# Variants of a minibinder against a Ruminococcus FMN-binding protein

The target was the pyridoxamine 5'-phosphate oxidase-related FMN-binding protein from Ruminococcus.

Target sequence: MKQITEILKKVGVFYIATTDSNGDPHVRPFGAVAEIDGMTCICTSNQKKCFKEMMHHSRVEISGMCGEMEWIRLTADVVELDSDEVRAAFLEQCPQVRGLYSVGDGIFEVFELQDPECIKYSFNAPPENI

Starting binder sequence: QSEPNKSPEEIEAIVREPKNRGILRAFVFDGGPADFDTEADPDAYESQLERLAKALGLEDTNDVVAAIEEWERRTFG

This is the structural model for those sequences.
Amino acid sequence: MKQITEILKKVGVFYIATTDSNGDPHVRPFGAVAEIDGMTCICTSNQKKCFKEMMHHSRVEISGMCGEMEWIRLTADVVELDSDEVRAAFLEQCPQVRGLYSVGDGIFEVFELQDPECIKYSFNAPPENI
Amino acid sequence: QSEPNKSPEEIEAIVREPKNRGILRAFVFDGGPADFDTEADPDAYESQLERLAKALGLEDTNDVVAAIEEWERRTFG
């Protein structure tokens, strides 16, 4: 799990694709990631469509550049960690998010990436399982 | 009122601060402002602009919009 967190930090801006209740895909950028108790975690606001989509359909795919000619495809199940202790730990690791959200604000939510499968691609080499 | 209270230089200075760049990045990403469910909560976007204003130390939403636009220019321009 630490390797997944480090890869997403290296990517920096990673795009998470979700599925709505009609089965249609939606994708948007994410920028914050933390490792809490060995779990790779992401965050969002419960006022956003991606939160509702992830609560409805947990299977997501994540993509992003991890180098000039390298990118990843990561699939996982996103599972909400509805715990103020987890929210606090996330904000501690990602201080820029703390400027916008707080524990107990009623809107800040954290998800773990369960069972991540990550493949690294490059333009000049075969895919590599991570 | 339709104009920012702060000058372009003041806005640029706010956006240049590392703490504020991180806050603006967090606002734009992790679902992003276009992903707010305004059908379910018509005030969701405006309430998040108010949170962003507080985080940046700004009182006028026109200054907040100017800060977002300056951050976008520096990040994507």
């Amino acid at each position: 799990m630490k390797q997944i967190t480090e890869i997403l930090k290296k990517v920096g801006v990673f795009y998470i694709a979700t599925t709505d209740s009609n089965g249609d895909p939606h994708v948007r950028p994410f920028g914050a990631v933390a490792e809490i108790d060995g779990m790779t975690c992401i965050c969002t606001s419960n006022q956003k469509k991606c939160f509702k989509e992830m609560m409805h359909h947990s299977r997501v795919e994540i993509s992003g550049m991890c180098g000039e000619m390298e990118w990843i495809r990561l699939t996982a199940d996103v599972v909400e960690l509805d715990s103020d202790e987890v929210r606090a730990a996330f904000l501690e690791q990602c201080p820029q998010v703390r400027g916008l959200y707080s524990v107990g604000d009623g809107i800040f939510e954290v998800f773990e990436l369960q069972d991540p499968e990550c493949i690294k691609y490059s333009f000049n080499a075969p895919p590599e399982n991570i | 009122q339709s104009e920012p209270n702060k000058s372009p230089e003041e806005i640029e200075a706010i956006v240049r601060e590392p703490k504020n760049r991180g806050i603006l990045r967090a606002f734009v990403f992790d679902g992003g402002p276009a992903d707010f469910d305004t059908e379910a909560d018509p005030d969701a976007y405006e309430s998040q602009l108010e949170r962003l204003a507080k985080a940046l130390g700004l009182e006028d939403t026109n200054d907040v919009v100017a800060a977002i636009e300056e951050w976008e220019r520096r990040t994507f321009g």

All structures and shifts in affinity were computational predictions, untested by experiment.

## Step 1: Gly22→Thr/Ala26→Asn

In the binder's second helix, Gly22 grazed target Gln96 and Ala26 rested on target Val97. Changing both sharply decreased predicted affinity, so the starting design remained the baseline. No reliable binding pose emerged, perhaps because larger side chains crowded the target surface.

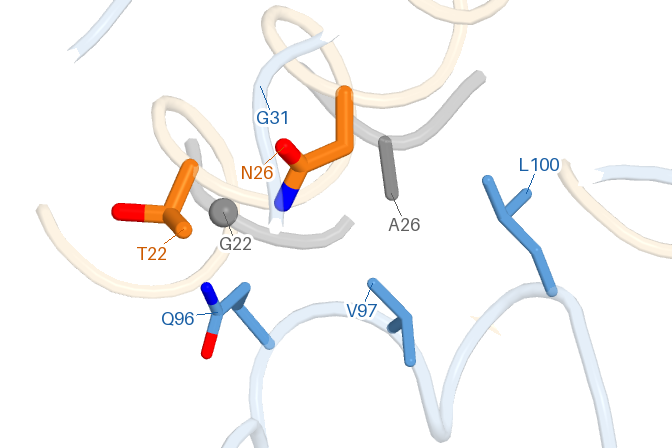
Gly22→Thr/Ala26→Asn near target Gln96 and Val97, with old side chains gray, new ones orange and target residues blue. Here and below, any dashes link polar atoms that lie close in one sampled model; a bond that most other predictions lack is treated as absent in the text.

## Step 2: Ile23→Val/Arg25→Leu

On the same binder helix, Ile23 contacted target Gly99, and Arg25 hydrogen-bonded to the backbone of target Gly12. Predicted affinity was essentially unchanged, and the baseline stood. Val23 met target Leu100, Leu25 brushed target Val13, and binder Ala55 took over the contact with target Gly99, possibly offsetting the losses.

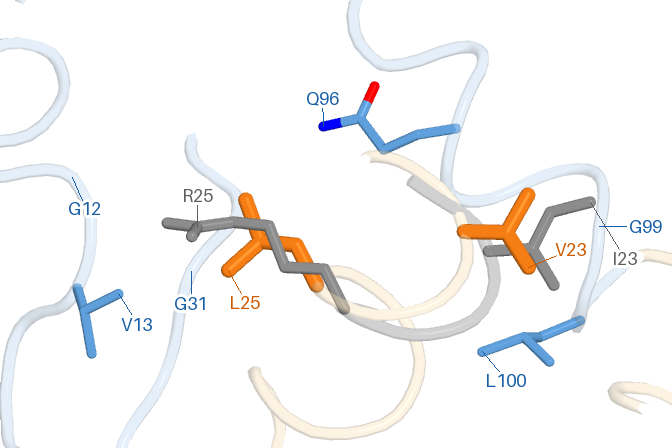
Ile23→Val/Arg25→Leu with target Gly12, Val13, Gly99 and Leu100.

## Step 3: Phe27→Leu

Binder Phe27, also in the second helix, lay against target Leu100. Leucine increased predicted affinity and entered the baseline. It only skimmed Leu100, but binder Phe29 gained backbone hydrogen bonds to target Gly31 and Ala32. The smaller side chain may have let the helix resettle, although some other contacts were lost.

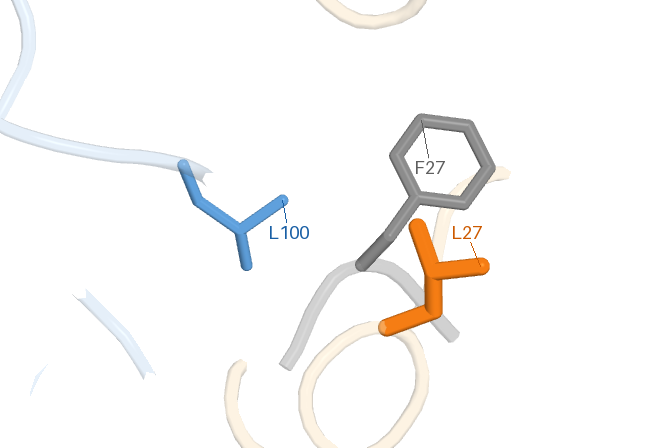
Phe27→Leu beside target Leu100.

## Step 4: Ala40→Glu/Leu52→Met

Ala40, in the binder loop between the second and third helices, lightly touched target Lys52; Leu52, in the third helix, contacted target Leu100. Predicted affinity decreased greatly, and the pair was discarded. Glu40 formed a salt bridge with target Lys52, and Met52 kept the Leu100 contact. Binder Phe29, however, lost its backbone bonds to target Gly31 and Ala32, which may have outweighed the new bridge.

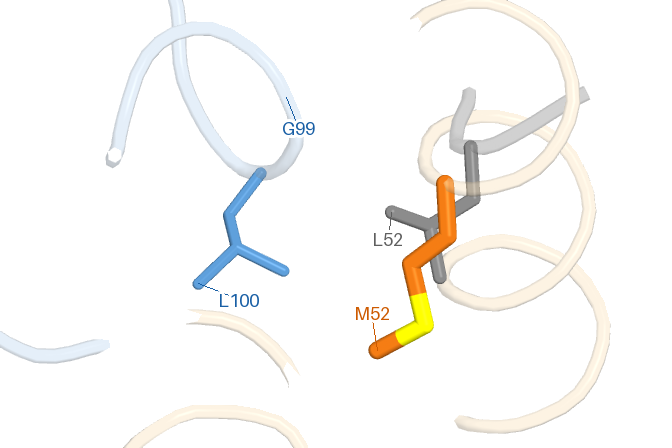
Leu52→Met near target Gly99 and Leu100.

## Step 5: Gln48→Met/Leu52→Met

Gln48 and Leu52 of the binder's third helix both leaned on target Leu100. With two methionines, predicted affinity decreased, leaving the baseline in place. Met52 still reached Leu100, but Met48 found no lasting partner, and binder Phe29 lost its bond to target Ala32. Either loss could have contributed.

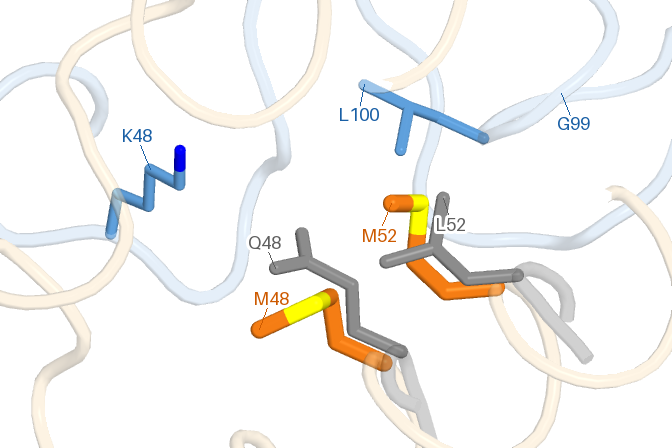
Gln48→Met/Leu52→Met with target Lys48, Gly99 and Leu100.

## Step 6: Phe29→Ile/Phe36→His

Binder Phe29, ending the second helix, touched target Gly31, Ala32 and Gln96, while loop residue Phe36 lay along target Gln47 and Lys48. A large decrease in predicted affinity ruled the pair out. The complex could not be modelled with confidence; both sites may favor a broad, nonpolar ring, but the changes were not separated.

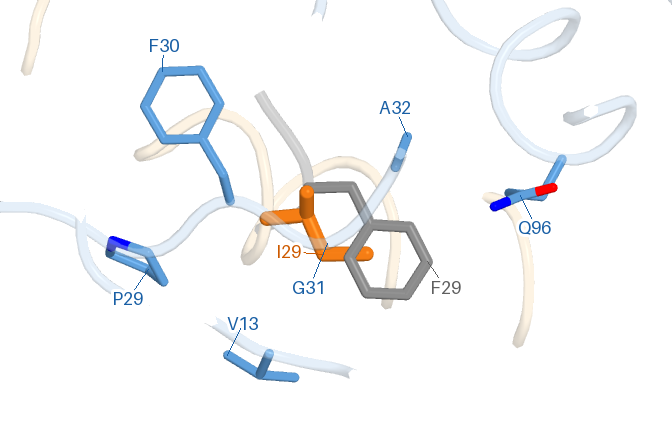
Phe29→Ile among target Val13, Pro29, Gly31 and Ala32.

## Step 7: Asp30→Asn/Asp41→Lys

In the binder loop, Asp30 and Asp41 formed salt bridges with target Lys48 and Lys52, respectively. Predicted affinity decreased, and neither change was kept. Asn30 retained hydrogen bonds to target Lys48 and Tyr101, and Lys41 still touched target Gln47, but the bridges were gone. Removing negative charge beside these lysines was the likely cost.

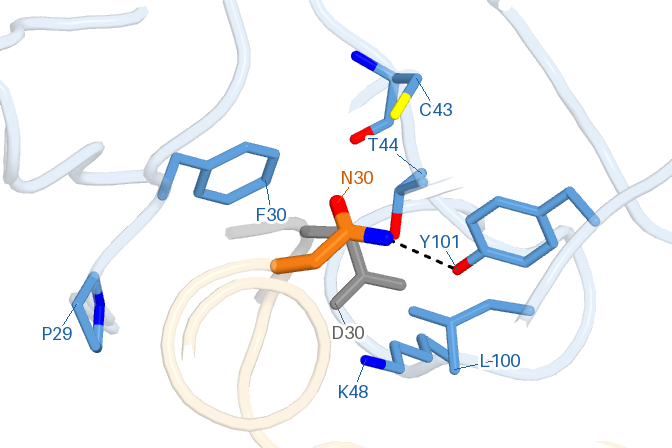
Asp30→Asn with target Thr44, Lys48 and Tyr101.

## Step 8: Gly31→Glu/Asp35→Glu

The binder loop's Gly31 made a backbone hydrogen bond with target Pro29; Asp35 paired with target Arg28 and bonded to the target backbone at Lys49 and Cys50. These changes decreased predicted affinity steeply and were dropped. No dependable pose was obtained, suggesting that the closely fitted loop could not house the added bulk.

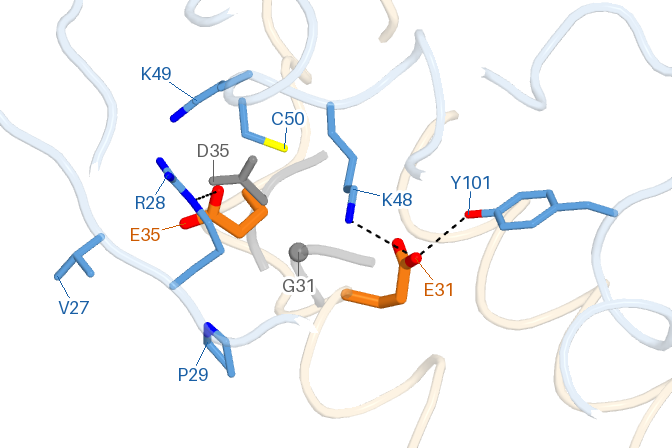
Gly31→Glu/Asp35→Glu near target Arg28, Pro29, Lys49 and Cys50.

## Step 9: Gly32→Asp/Phe36→Ser

In the same loop, the Gly32 backbone hydrogen-bonded to target Lys48, and Phe36 covered target Gln47 and Lys48. Predicted affinity fell far below that of the baseline, which was retained. The binder's placement became uncertain, plausibly through loss of glycine's flexibility, the aromatic packing, or both.

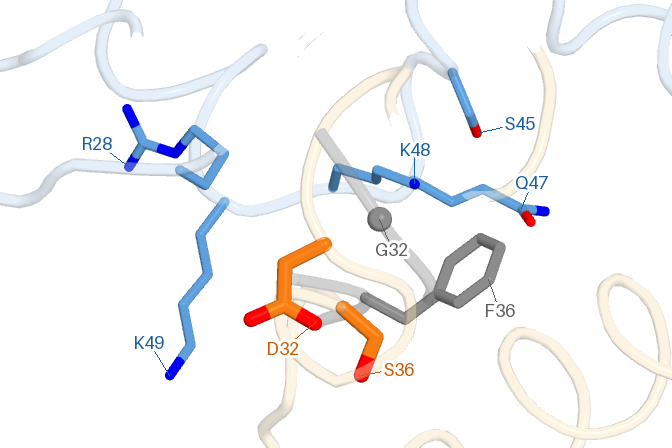
Gly32→Asp/Phe36→Ser beside target Arg28, Gln47 and Lys48.

## Step 10: Leu27→Phe/Leu52→Met

Binder Leu27 hardly reached target Leu100, whereas Leu52 sat against it. Predicted affinity increased, and this variant became the baseline. Phe27 and Met52 both packed against Leu100, and binder Ile23 regained target Gly99. With step 3 reversed, only Met52 distinguished this design from the start, suggesting that flexible methionine suited this hydrophobic patch, at least alongside Phe27.

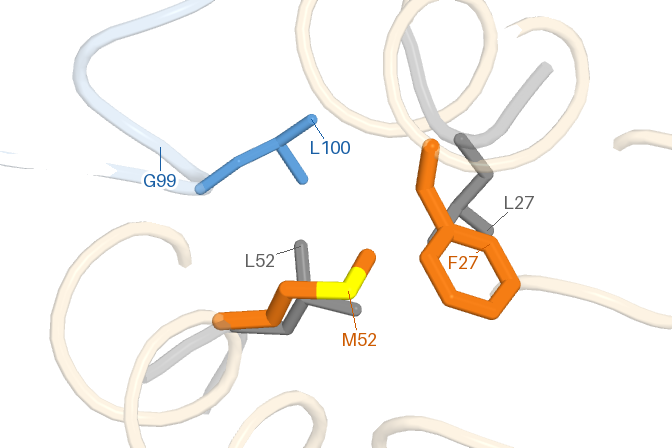
Leu27→Phe/Leu52→Met with target Gly99 and Leu100.

## Step 11: Pro8→Arg

Pro8, in the binder's first helix, had no persistent target contact. The change left predicted affinity about level and was not adopted. Arg8 likewise found no partner, presumably lying too far from the interface.

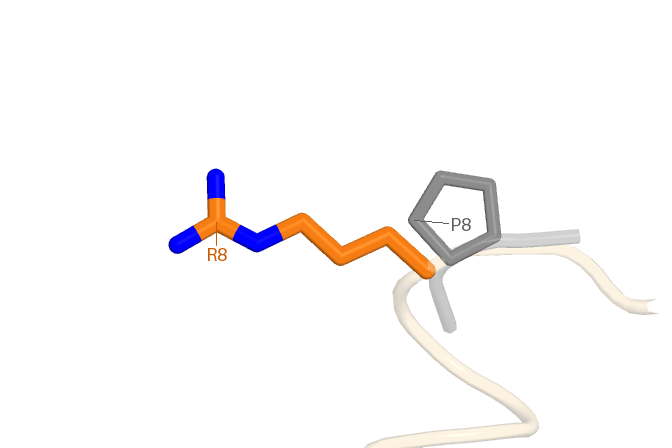
Pro8→Arg, with no target residue near enough to show.

## Step 12: Phe29→Trp/Gly32→Gln

Binder Phe29 contacted target Val13 and Pro29 and shared a backbone bond with target Gly31; binder Gly32 grazed target Lys48. Predicted affinity decreased, so the baseline held. Trp29 preserved the packing but not the bond, Gln32 met target Pro29, and binder Asp30 lost its salt bridge to target Lys48. The extra bulk may have displaced the loop.

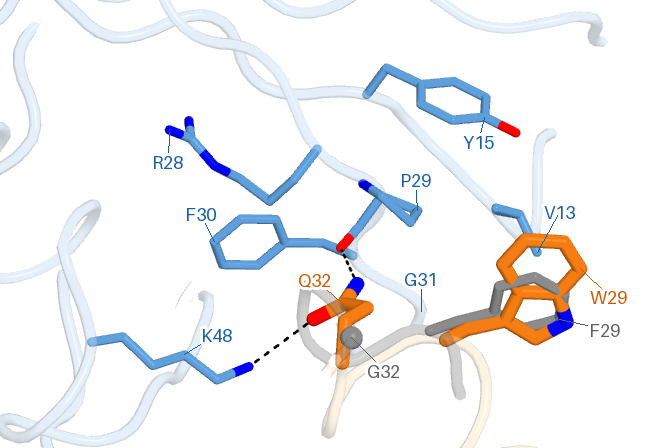
Phe29→Trp/Gly32→Gln near target Val13, Pro29, Gly31 and Lys48.

## Step 13: Asp35→Glu

Binder Asp35 bridged to target Arg28 and nestled against target Lys48, Lys49 and Cys50. Lengthening it decreased predicted affinity, and aspartate stayed. Glu35 kept the salt bridge and hydrogen bonds but no longer packed against Lys49 or Cys50, while binder Phe36 left target Gln47. With charge conserved, fit appeared to matter.

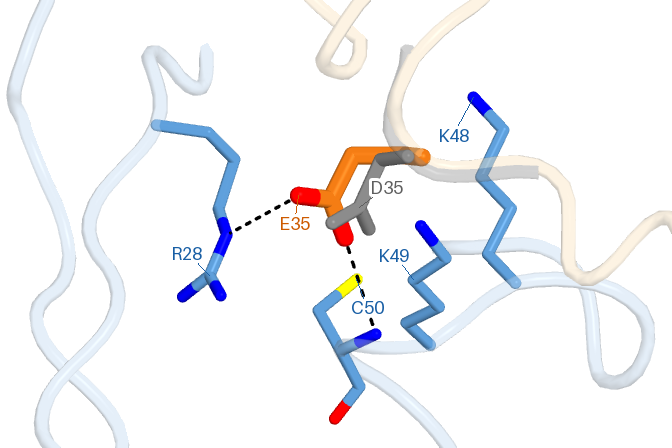
Asp35→Glu with target Arg28, Lys48, Lys49 and Cys50.

## Step 14: Gln48→Met/Leu56→Met

In the binder's third helix, Gln48 touched target Leu100 and hydrogen-bonded to its backbone; Leu56 had no stable target contact. Together the changes increased predicted affinity, and both joined the baseline. Met48 lay against target Leu100 and Tyr101, Met56 stayed off the target, and binder Arg51 gained a salt bridge with target Asp105. Broader nonpolar packing may have helped, but Met48 had made no such contacts in step 5, and neither change was tested alone.

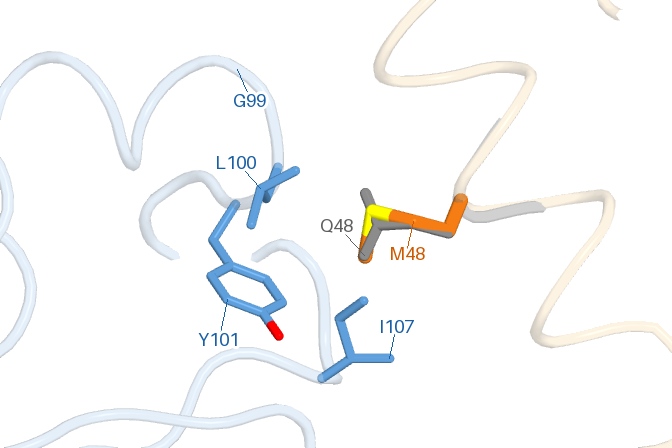
Gln48→Met beside target Leu100, Tyr101 and Ile107.

## Step 15: Asp30→Tyr/Ala55→Leu

Binder Asp30 paired with target Lys48 and hydrogen-bonded to target Tyr101, while Ala55, in the third helix, abutted target Gly99. Predicted affinity decreased drastically, and the pair was set aside. No trustworthy pose remained; lost charge or crowding at either site could have been responsible.

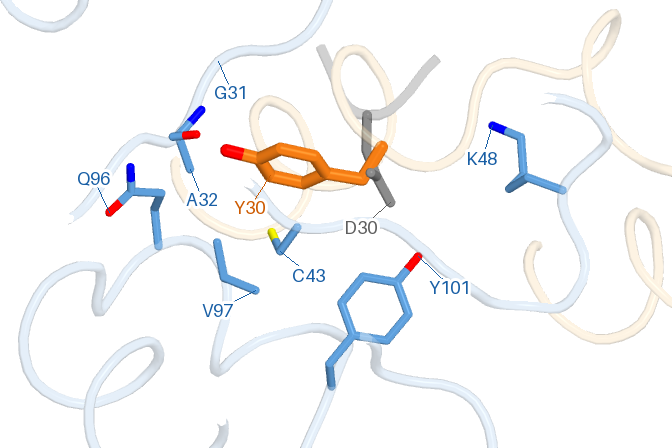
Asp30→Tyr among target Lys48, Gln96, Val97 and Tyr101.

## Step 16: Ala26→Ile

Binder Ala26 sat against target Gln96 and Leu100. Isoleucine brought a large decrease in predicted affinity and was rejected. It additionally reached target Ala32 and Val97, but binder Met52 lost target Leu100. A larger residue probably wedged the surfaces apart, consistent with step 1.

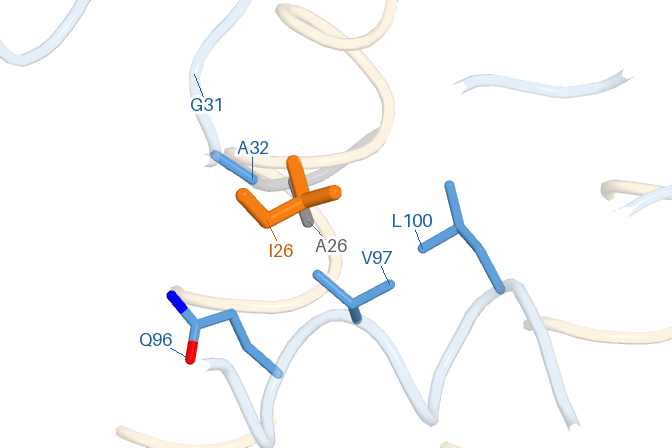
Ala26→Ile with target Ala32, Gln96, Val97 and Leu100.

## Step 17: Asp30→Tyr

Binder Asp30, which engaged target Lys48, Leu100 and Tyr101, was changed alone. Predicted affinity decreased strongly, and the baseline was kept. Tyr30 contacted target Gly31, Ala32, Gln96 and Val97, but gave up the salt bridge to Lys48 and the hydrogen bond to Tyr101. The new packing evidently could not replace the carboxylate.

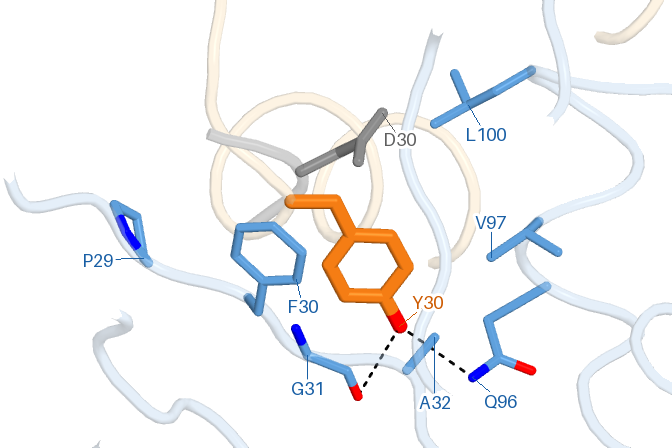
Asp30→Tyr near target Gly31, Ala32, Gln96 and Val97.

## Final design: Gln48→Met/Leu52→Met/Leu56→Met

The step 14 design ranked highest, with predicted affinity far above the start and a confidently modelled interface.

Final binder sequence: QSEPNKSPEEIEAIVREPKNRGILRAFVFDGGPADFDTEADPDAYESMLERMAKAMGLEDTNDVVAAIEEWERRTFG

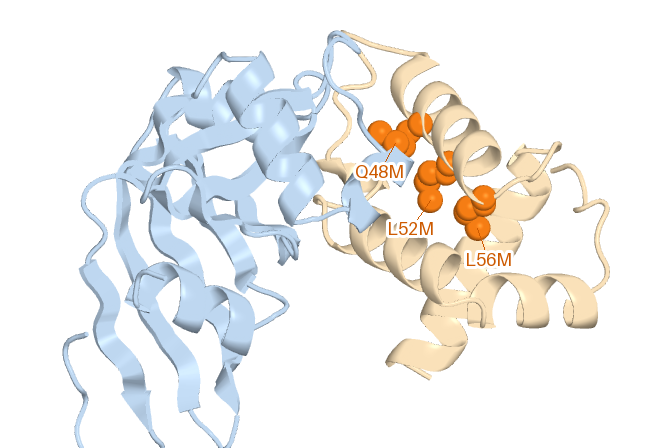
The final complex, with the target pale blue, the binder pale orange and side chains differing from the start as orange spheres.

The predictions favored an acidic binder loop against the target's basic residues: Asp30 for target Lys48, the short Asp35 for target Arg28, and Asp37 and Asp41 for target Lys52. They also favored retaining binder Gly31, Gly32, Phe29 and Phe36, although these were varied only in pairs.

Around target Leu100, the preferred binder surface was nonpolar, with a small Ala26 and the combination of Phe27, Met48 and Met52, flanked by Arg51 pairing with target Asp105. The changes to avoid, by these predictions, were removing the loop's negative charges, lengthening Asp35, and adding bulk at binder position 26 or the loop glycines, even where that created new contacts.